Interviewer: How does a small protein grip a helical surface whose greasy middle is bordered by histidines and charged side chains? That is the problem at this site on an amidohydrolase from a Planctomycetota bacterium.

The target is: MTAESDDPKAILDRAAPQLAHLWMIRTFLKHAEEVQDHDDVLEVPRALFDAIRAAEPSMEAGDYTRALHKLRGKFPKVEAARDLYLARYREISDHTNHQMAALSLDAAVKALGEIISVKGTG

The starting minibinder, 80 residues long, is: FSFFFLRAFLLILSRNDPESIAEAVRAVLIAARAYLKRYPDDKEVREELREVIEEMIKSGKGVTPEEMEELKRLEARLKQ

The two are predicted to dock like this:
């Protein structure tokens, strides 16, 4: 079990629920009316989209090493997007959907980071 | 709370944009497969997915015939 935890395919299989969750948050934010007038906040769904799309072609080709590399490369921007939304969501709306989206984004990004984190040195 | 899938779907549905609705249906199906594979017996996972899946079946919007069949299979699974 632990011997396979470094396998890129196994890592991506573990990440799949979080990636799907991030895609749903991206879809919510992309279409939320109250976000449309906040150009800086629109960077959040864009960063989520970019990270998932960067890995997707390699995933489909079965090149899981490249897919994981792409995802890791995009992850800092995903973290920054999470930080931005956590800082801004109350300004955008008092609606509980944004509070829940913020909590969900924070949890999903933390879980994804733990799953894809690199131990050791490159 | 961690998933908020139903709330997000209802918002997207209210925008009445066919492309956005179809994207949301696809996202929920991907999430359902991934979460149920990893956490098949988790009560909160099952409940959260069941709620959004029932709403997608009820609305029928943005759902292909193949996706509708999958949603109904998932619904039956989640009611066990």
């Amino acid at each position: 079990m632990t011997a396979e935890s470094d396998d890129p395919k196994a890592i991506l299989d573990r990440a799949a629920p979080q990636l799907a969750h991030l895609w749903m948050i991206r879809t919510f934010l992309k279409h939320a009316e109250e976000v449309q007038d906040h150009d800086d906040v629109l960077e959040v769904p864009r960063a989520l989209f970019d990270a998932i799309r960067a890995a997707e072609p390699s995933m489909e080709a079965g090149d899981y090493t490249r897919a994981l590399h792409k995802l890791r490369g995009k992850f800092p921007k995903v973290e920054a997007a999470r930080d931005l939304y956590l800082a801004r969501y109350r300004e955008i709306s008092d609606h509980t959907n944004h509070q829940m989206a913020a909590l969900s984004l924070d949890a999903a990004v933390k879980a994804l980071g733990e799953i894809i984190s690199v131990k050791g040195t490159g | 709370f961690s998933f908020f899938f139903l709330r997000a779907f209802l918002l997207i549905l209210s925008r009445n944009d066919p492309e956005s609705i179809a994207e949301a249906v696809r996202a929920v199906l991907i999430a359902a497969r991934a979460y149920l594979k990893r956490y098949p017996d988790d009560k909160e996972v099952r409940e959260e997915l069941r709620e959004v899946i029932e709403e997608m079946i009820k609305s029928g919007k943005g759902v292909t015939p193949e996706e509708m069949e999958e949603l109904k299979r998932l619904e039956a699974r989640l009611k066990q």

Designer: It lays two helices across the site. All the structures and binding outcomes we discuss come from computation, not experiment.

Interviewer: Take S2→F. The binder's S2 makes a backbone hydrogen bond to target S104. Is this variant an improvement over the start?

Designer: Yes, a predicted improvement, and it becomes the current lead. F2 rests against target M100 and S104, with a backbone hydrogen bond to H21. The ring probably buries surface that serine leaves exposed. Binder A31 also gains contact with target A20.

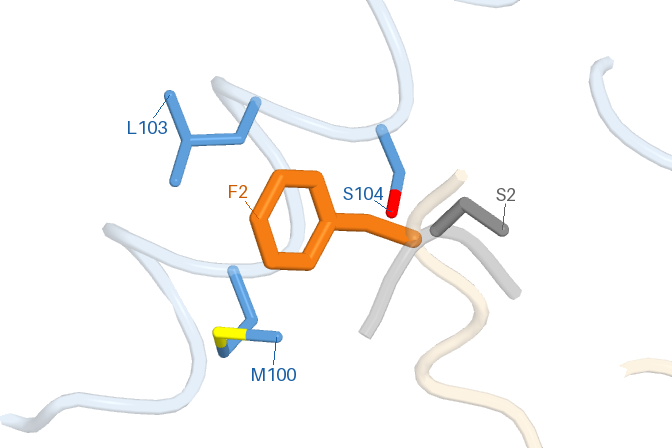
S2→F near target M100, L103 and S104, with the old side chain gray, the new one orange and target residues blue. These views use one predicted model apiece and draw its polar contacts as dashes; some don't hold up in repeat predictions, and the text doesn't count them.

Interviewer: Does A31→E, replacing that alanine against target A20, gain or lose affinity?

Designer: It loses a great deal of predicted affinity, and no reliable bound arrangement emerges. A larger, charged side chain probably fits poorly in so close a contact.

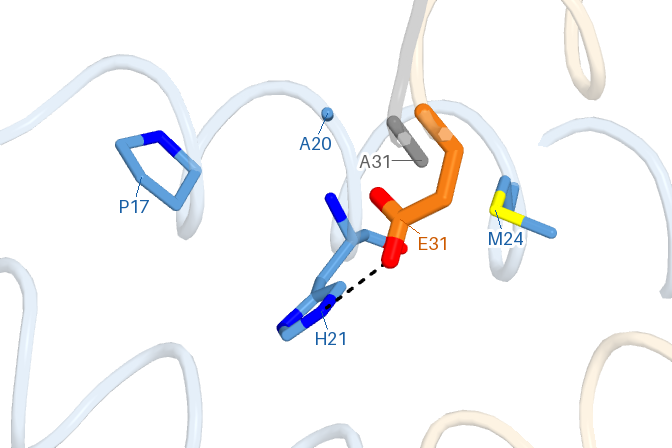
A31→E near target P17, A20, H21 and M24.

Interviewer: Binder E23 forms salt bridges with target R26 and K30, touches T27 and hydrogen-bonds to H31. Binder R38 lies against target P17 and the like-charged R14. What do you expect from E23→L/R38→W?

Designer: Likely much weaker binding, with no dependable pose. Leucine cannot form salt bridges and tryptophan is bulky, so either could be responsible.

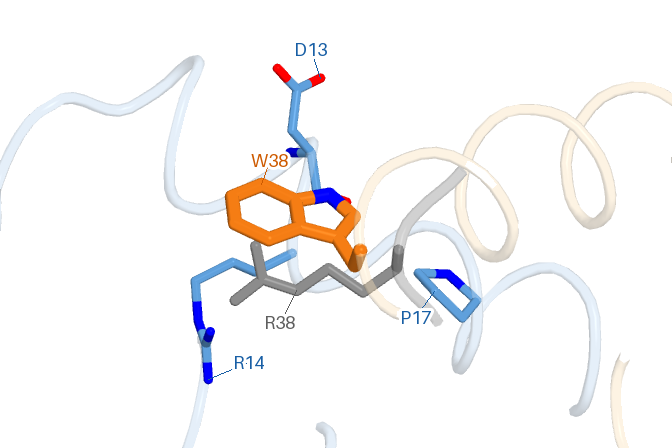
R38→W near target D13, R14 and P17.

Interviewer: Is F3→S/Y35→L neutral? F3 only grazes target H21, M100 and S104, while Y35 meets target P17 and hydrogen-bonds to H21.

Designer: No, it is predicted to be strongly detrimental, and the binder's placement becomes uncertain. Two aromatic rings go at once, so I cannot blame either alone.

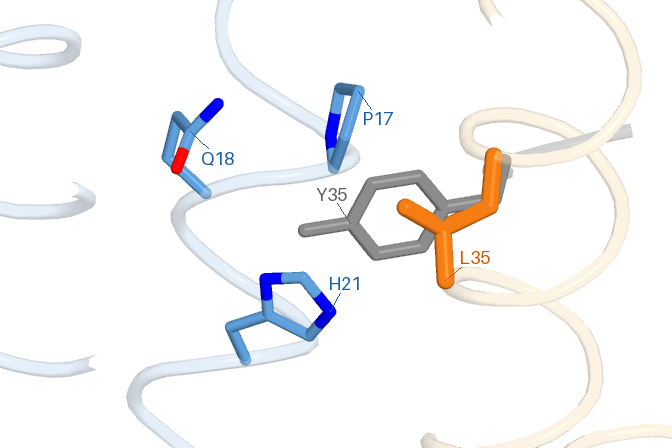
Y35→L near target P17, Q18 and H21.

Interviewer: Suppose I claim that E23→Q, altering only the partner of target R26 and K30, makes a better binder. Do you agree?

Designer: I disagree; it is predicted to bind far worse, without a settled pose. Glutamine keeps the size but drops the charge, suggesting that those salt bridges matter when nothing replaces them.

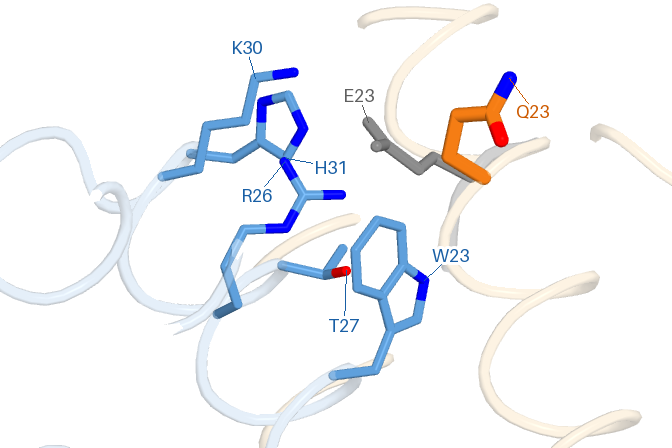
E23→Q, laid onto the earlier pose, near target W23, R26, T27, K30 and H31.

Interviewer: Does F5→I/S20→Y improve binding? F5 sits against target H21 and M24, and S20 hydrogen-bonds to target H31.

Designer: No, modelled binding worsens. Both new residues keep those neighbors, but the hydrogen bond goes, as does some packing elsewhere on target A20, H21 and F28. Although binder F1 reaches target A107, the altered shapes may seat the helices less snugly.

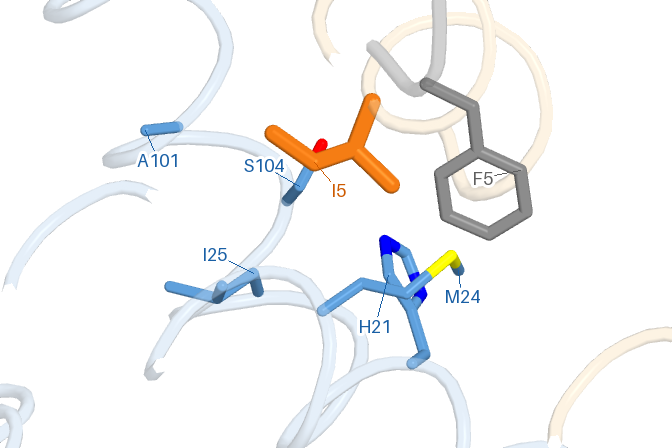
F5→I near target H21, M24, I25, A101 and S104.

Interviewer: Is I30→V/A34→L an improvement? I30 brushes target A20, and A34 nestles against target A16 and P17.

Designer: No, it is a large predicted step backward, with no convincing complex. Leucine may overfill the alanine's space, though the valine could contribute too.

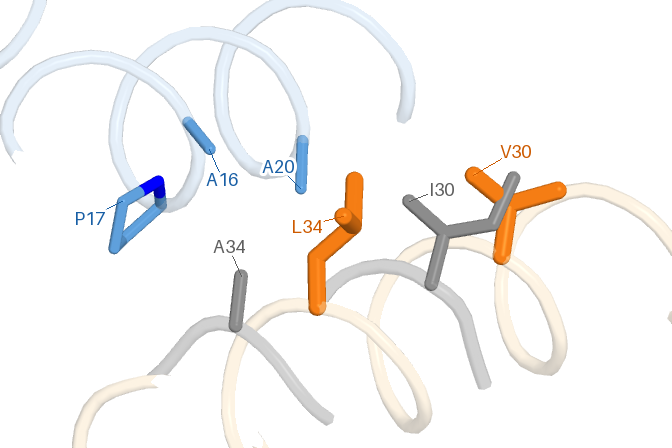
A34→L and I30→V near target A16, P17 and A20.

Interviewer: Both residues in Y35→V/R38→Y start out touching target P17, with the tyrosine also on H21 and the arginine on R14. Is affinity gained or lost?

Designer: It is lost, heavily, in the prediction. There is no trustworthy pose whose contacts could explain why.

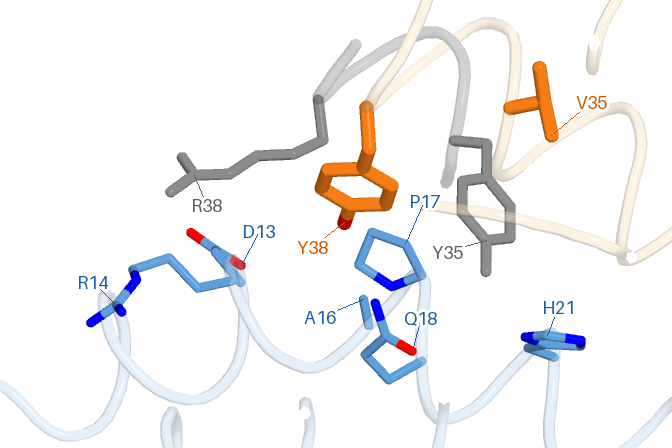
R38→Y and Y35→V near target D13, R14, A16, P17, Q18 and H21.

Interviewer: Give me the expected outcome of R15→E/A31→M. R15 hydrogen-bonds to the target's H31 backbone, touches E33 and pairs with E34; A31 meets target A20.

Designer: Binding is likely badly impaired, and no clear docking emerges. Glutamate may repel the target's acidic edge, while methionine may crowd the alanine's spot.

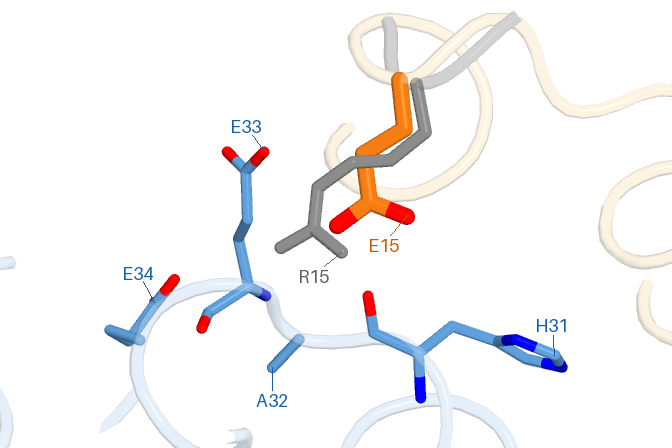
R15→E, laid onto the earlier pose, near target H31, A32, E33 and E34.

Interviewer: Is L11→Q/E23→K neutral? L11 leans on target F28, and E23 holds its salt bridges to target R26 and K30.

Designer: Yes, neutral as computed, so it is not kept. Q11 stays on target F28 and hydrogen-bonds to its backbone, K23 lies against target W23, and binder A24 reaches target M24. These contacts may offset the lost bridges, so the acid is not indispensable in every setting.

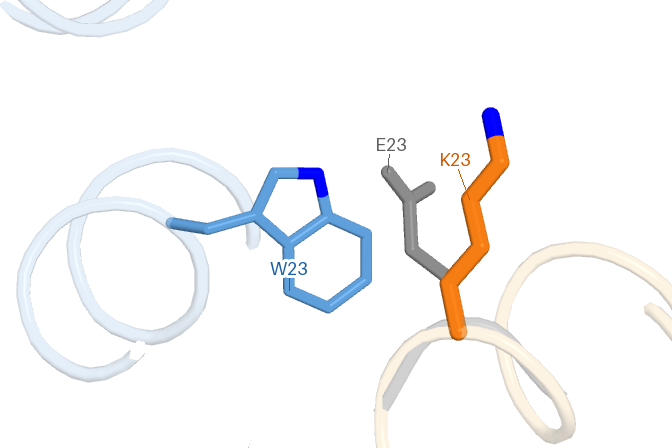
E23→K near target W23, with the old binder laid onto the new pose.

Interviewer: R7 skims target N97 and M100, and V28 contacts target M24. Would you agree that R7→L/V28→Y binds better?

Designer: No, it is predicted to bind far worse, with its position unresolved. Tyrosine may be too large for the valine's place, but neither mutation is seen alone.

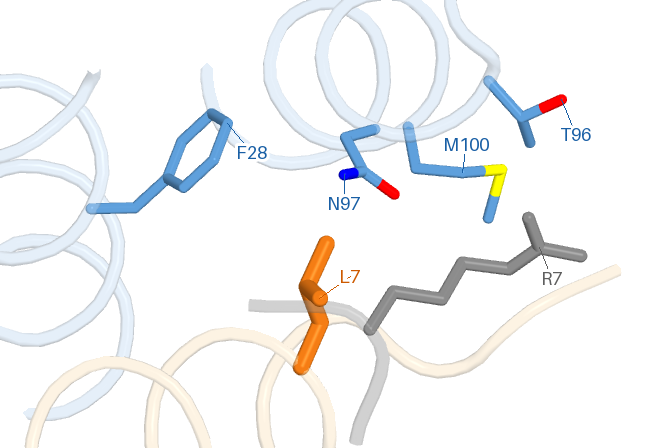
R7→L near target F28, T96, N97 and M100.

Interviewer: Does S20→T/R38→V help? S20 hydrogen-bonds to target H31, and R38 sits by target R14 and P17.

Designer: No, predicted binding is about level, and the current lead stands. T20 preserves the hydrogen bond and V38 still touches target P17. Any relief from repulsion by target R14 may be cancelled by packing lost elsewhere.

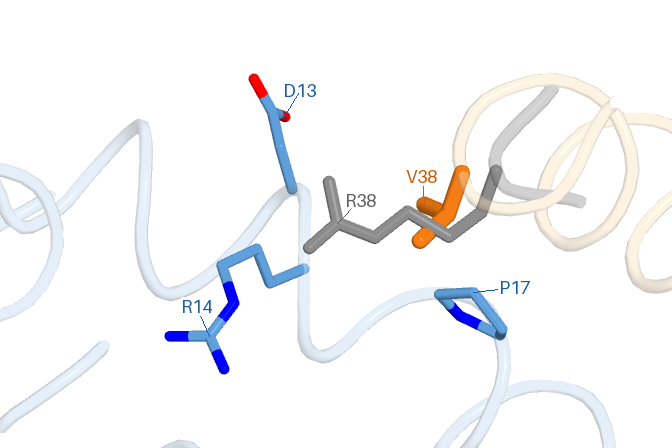
R38→V near target D13, R14 and P17.

Interviewer: Is F4→Y/A8→L an improvement? F4 sits among target I25, F28, A101 and S104, and A8 touches target F28.

Designer: No, it is a predicted step backward. L8 retains target F28, but Y4 trades that whole cluster for M100, and binder Y35 loses target H21. The hollow may disfavor a hydroxyl, or the leucine may displace the ring.

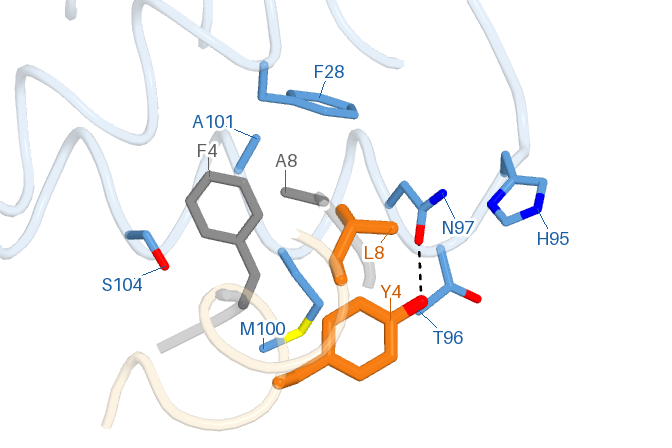
F4→Y and A8→L near target F28, H95, T96, N97, M100, A101 and S104.

Interviewer: Does E23→D/I30→M gain or lose affinity? E23 pairs with target R26 and K30, while I30 hardly reaches target A20.

Designer: It gains predicted affinity and becomes the current lead. D23 keeps both bridges and the hydrogen bond to target H31, while M30 settles against target A20 and W23. Methionine's reach plausibly adds packing as aspartate preserves the charge, but the gain belongs to the pair.

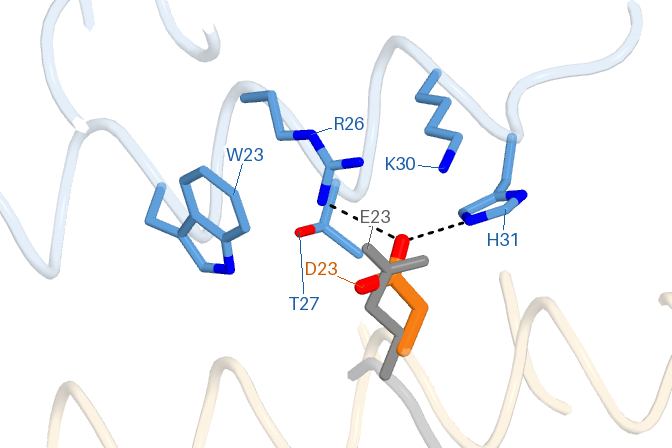
E23→D near target W23, R26, T27, K30 and H31.

Interviewer: What is expected of F5→M/F9→M? F5 contacts target H21 and M24, and F9 just grazes that methionine.

Designer: Likely improved binding, and both mutations are carried forward. M5 adds target I25, F28, A101 and S104 to its neighbors, and M9 covers target M24, T27 and F28. Binder F4 leaves target I25 and F28 and meets N97. Flexible chains may follow this surface better than rigid rings.

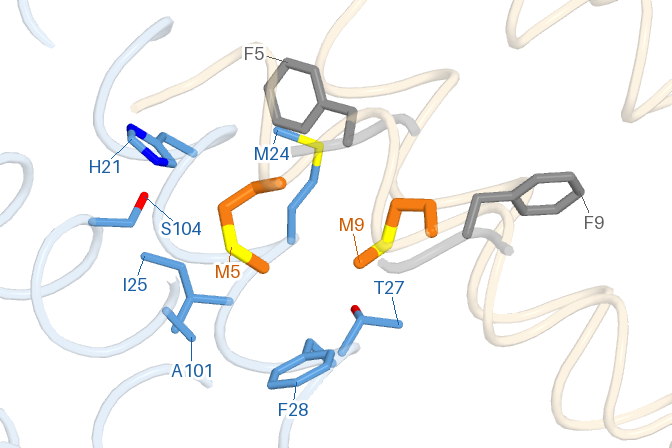
F5→M and F9→M near target H21, M24, I25, T27, F28, A101 and S104.

Interviewer: Is F1→G/S20→A neutral? F1 has only glancing contact with target H21 and S104, and S20 hydrogen-bonds to target H31.

Designer: No, the predicted benefit is large, making this the current lead. G1 forms a backbone hydrogen bond to target S104, and binder A20 touches target H31 without serine's hydrogen bond. Shedding an underused ring may let the terminus settle, though the two effects cannot be separated.

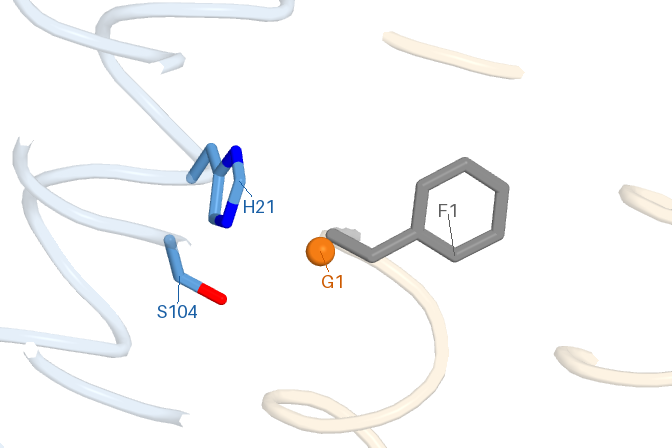
F1→G near target H21 and S104.

Interviewer: L11 now scarcely meets target N97, and Y35 rests on target P17. My claim is that L11→N/Y35→V binds better. Agree or disagree?

Designer: Disagree; it is computed to be about equal and is not kept. N11 has no steady partner and V35 only brushes target P17. Neither original side chain seems essential in this lead.

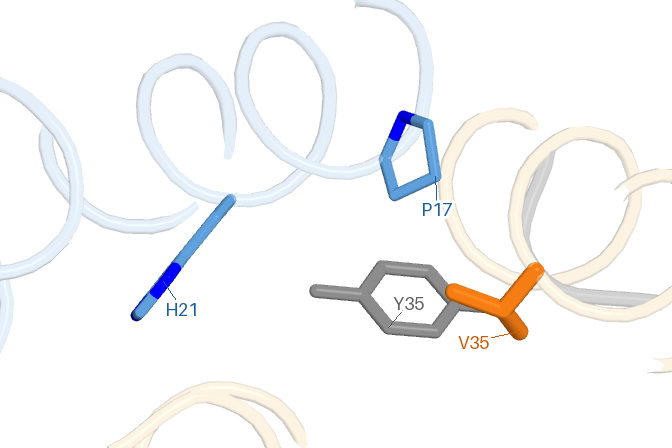
Y35→V near target P17 and H21.

Interviewer: Does M9→S/R15→Y improve binding? M9 spans target M24, T27 and F28, while R15 bonds to the target's H31 backbone and now pairs with E33.

Designer: No, predicted binding worsens. S9 barely reaches target M24, and Y15 lies on target H31 without either polar link. Lost nonpolar cover and lost charge pairing could both contribute.

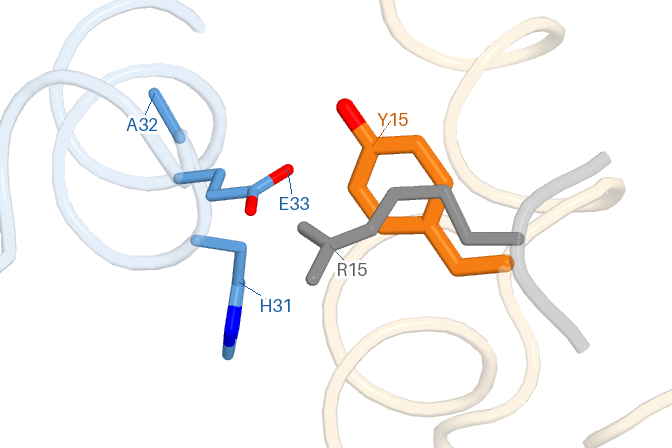
R15→Y near target H31, A32 and E33.

Interviewer: I12 touches target T27. Is I12→L an improvement over the current lead?

Designer: No, it is predicted to be on par, so I12 stays. L12 meets target H31 instead, and binder E19 gains a salt bridge to target K30, apparently an even trade.

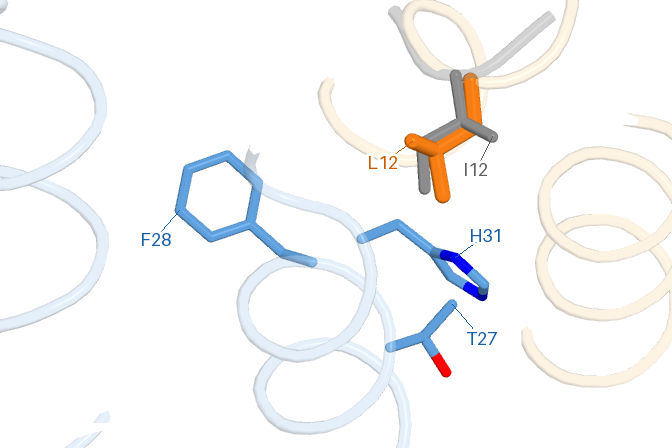
I12→L near target T27, F28 and H31.

Interviewer: Which design comes out best overall?

Designer: The one carrying F1→G/S2→F/F5→M/F9→M/S20→A/E23→D/I30→M. It is predicted to bind far better than the start, with a confidently modelled interface.

Its sequence is: GFFFMLRAMLLILSRNDPEAIADAVRAVLMAARAYLKRYPDDKEVREELREVIEEMIKSGKGVTPEEMEELKRLEARLKQ

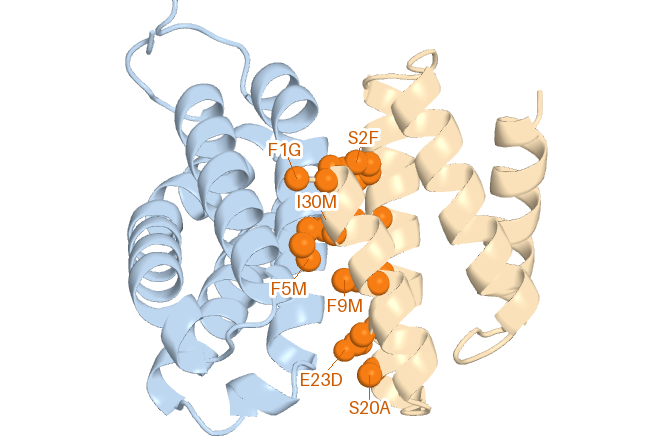
The final complex, with the target pale blue, the binder pale orange and side chains that differ from the start as orange spheres.

Interviewer: So what does this target want from a binder?

Designer: The predictions favor nonpolar cover around target M24 and F28, supplied by flexible methionines at binder positions 5 and 9 and a phenylalanine at 2. Another methionine at 30 reaches target L19, A20 and W23. At the charged edge, they favor aspartate at binder position 23, facing target K30 and H31, and arginine at 15, facing target E33. Small residues suit binder positions 1 and 20, changed together, and alanine suits 31 and 34.

They argue against glutamate at binder position 31 and against removing the charge at 23 without compensation. Added bulk at 28, 31 or 34, tyrosine at 4 and serine at 9 also look best avoided, though those warnings rest on paired mutations.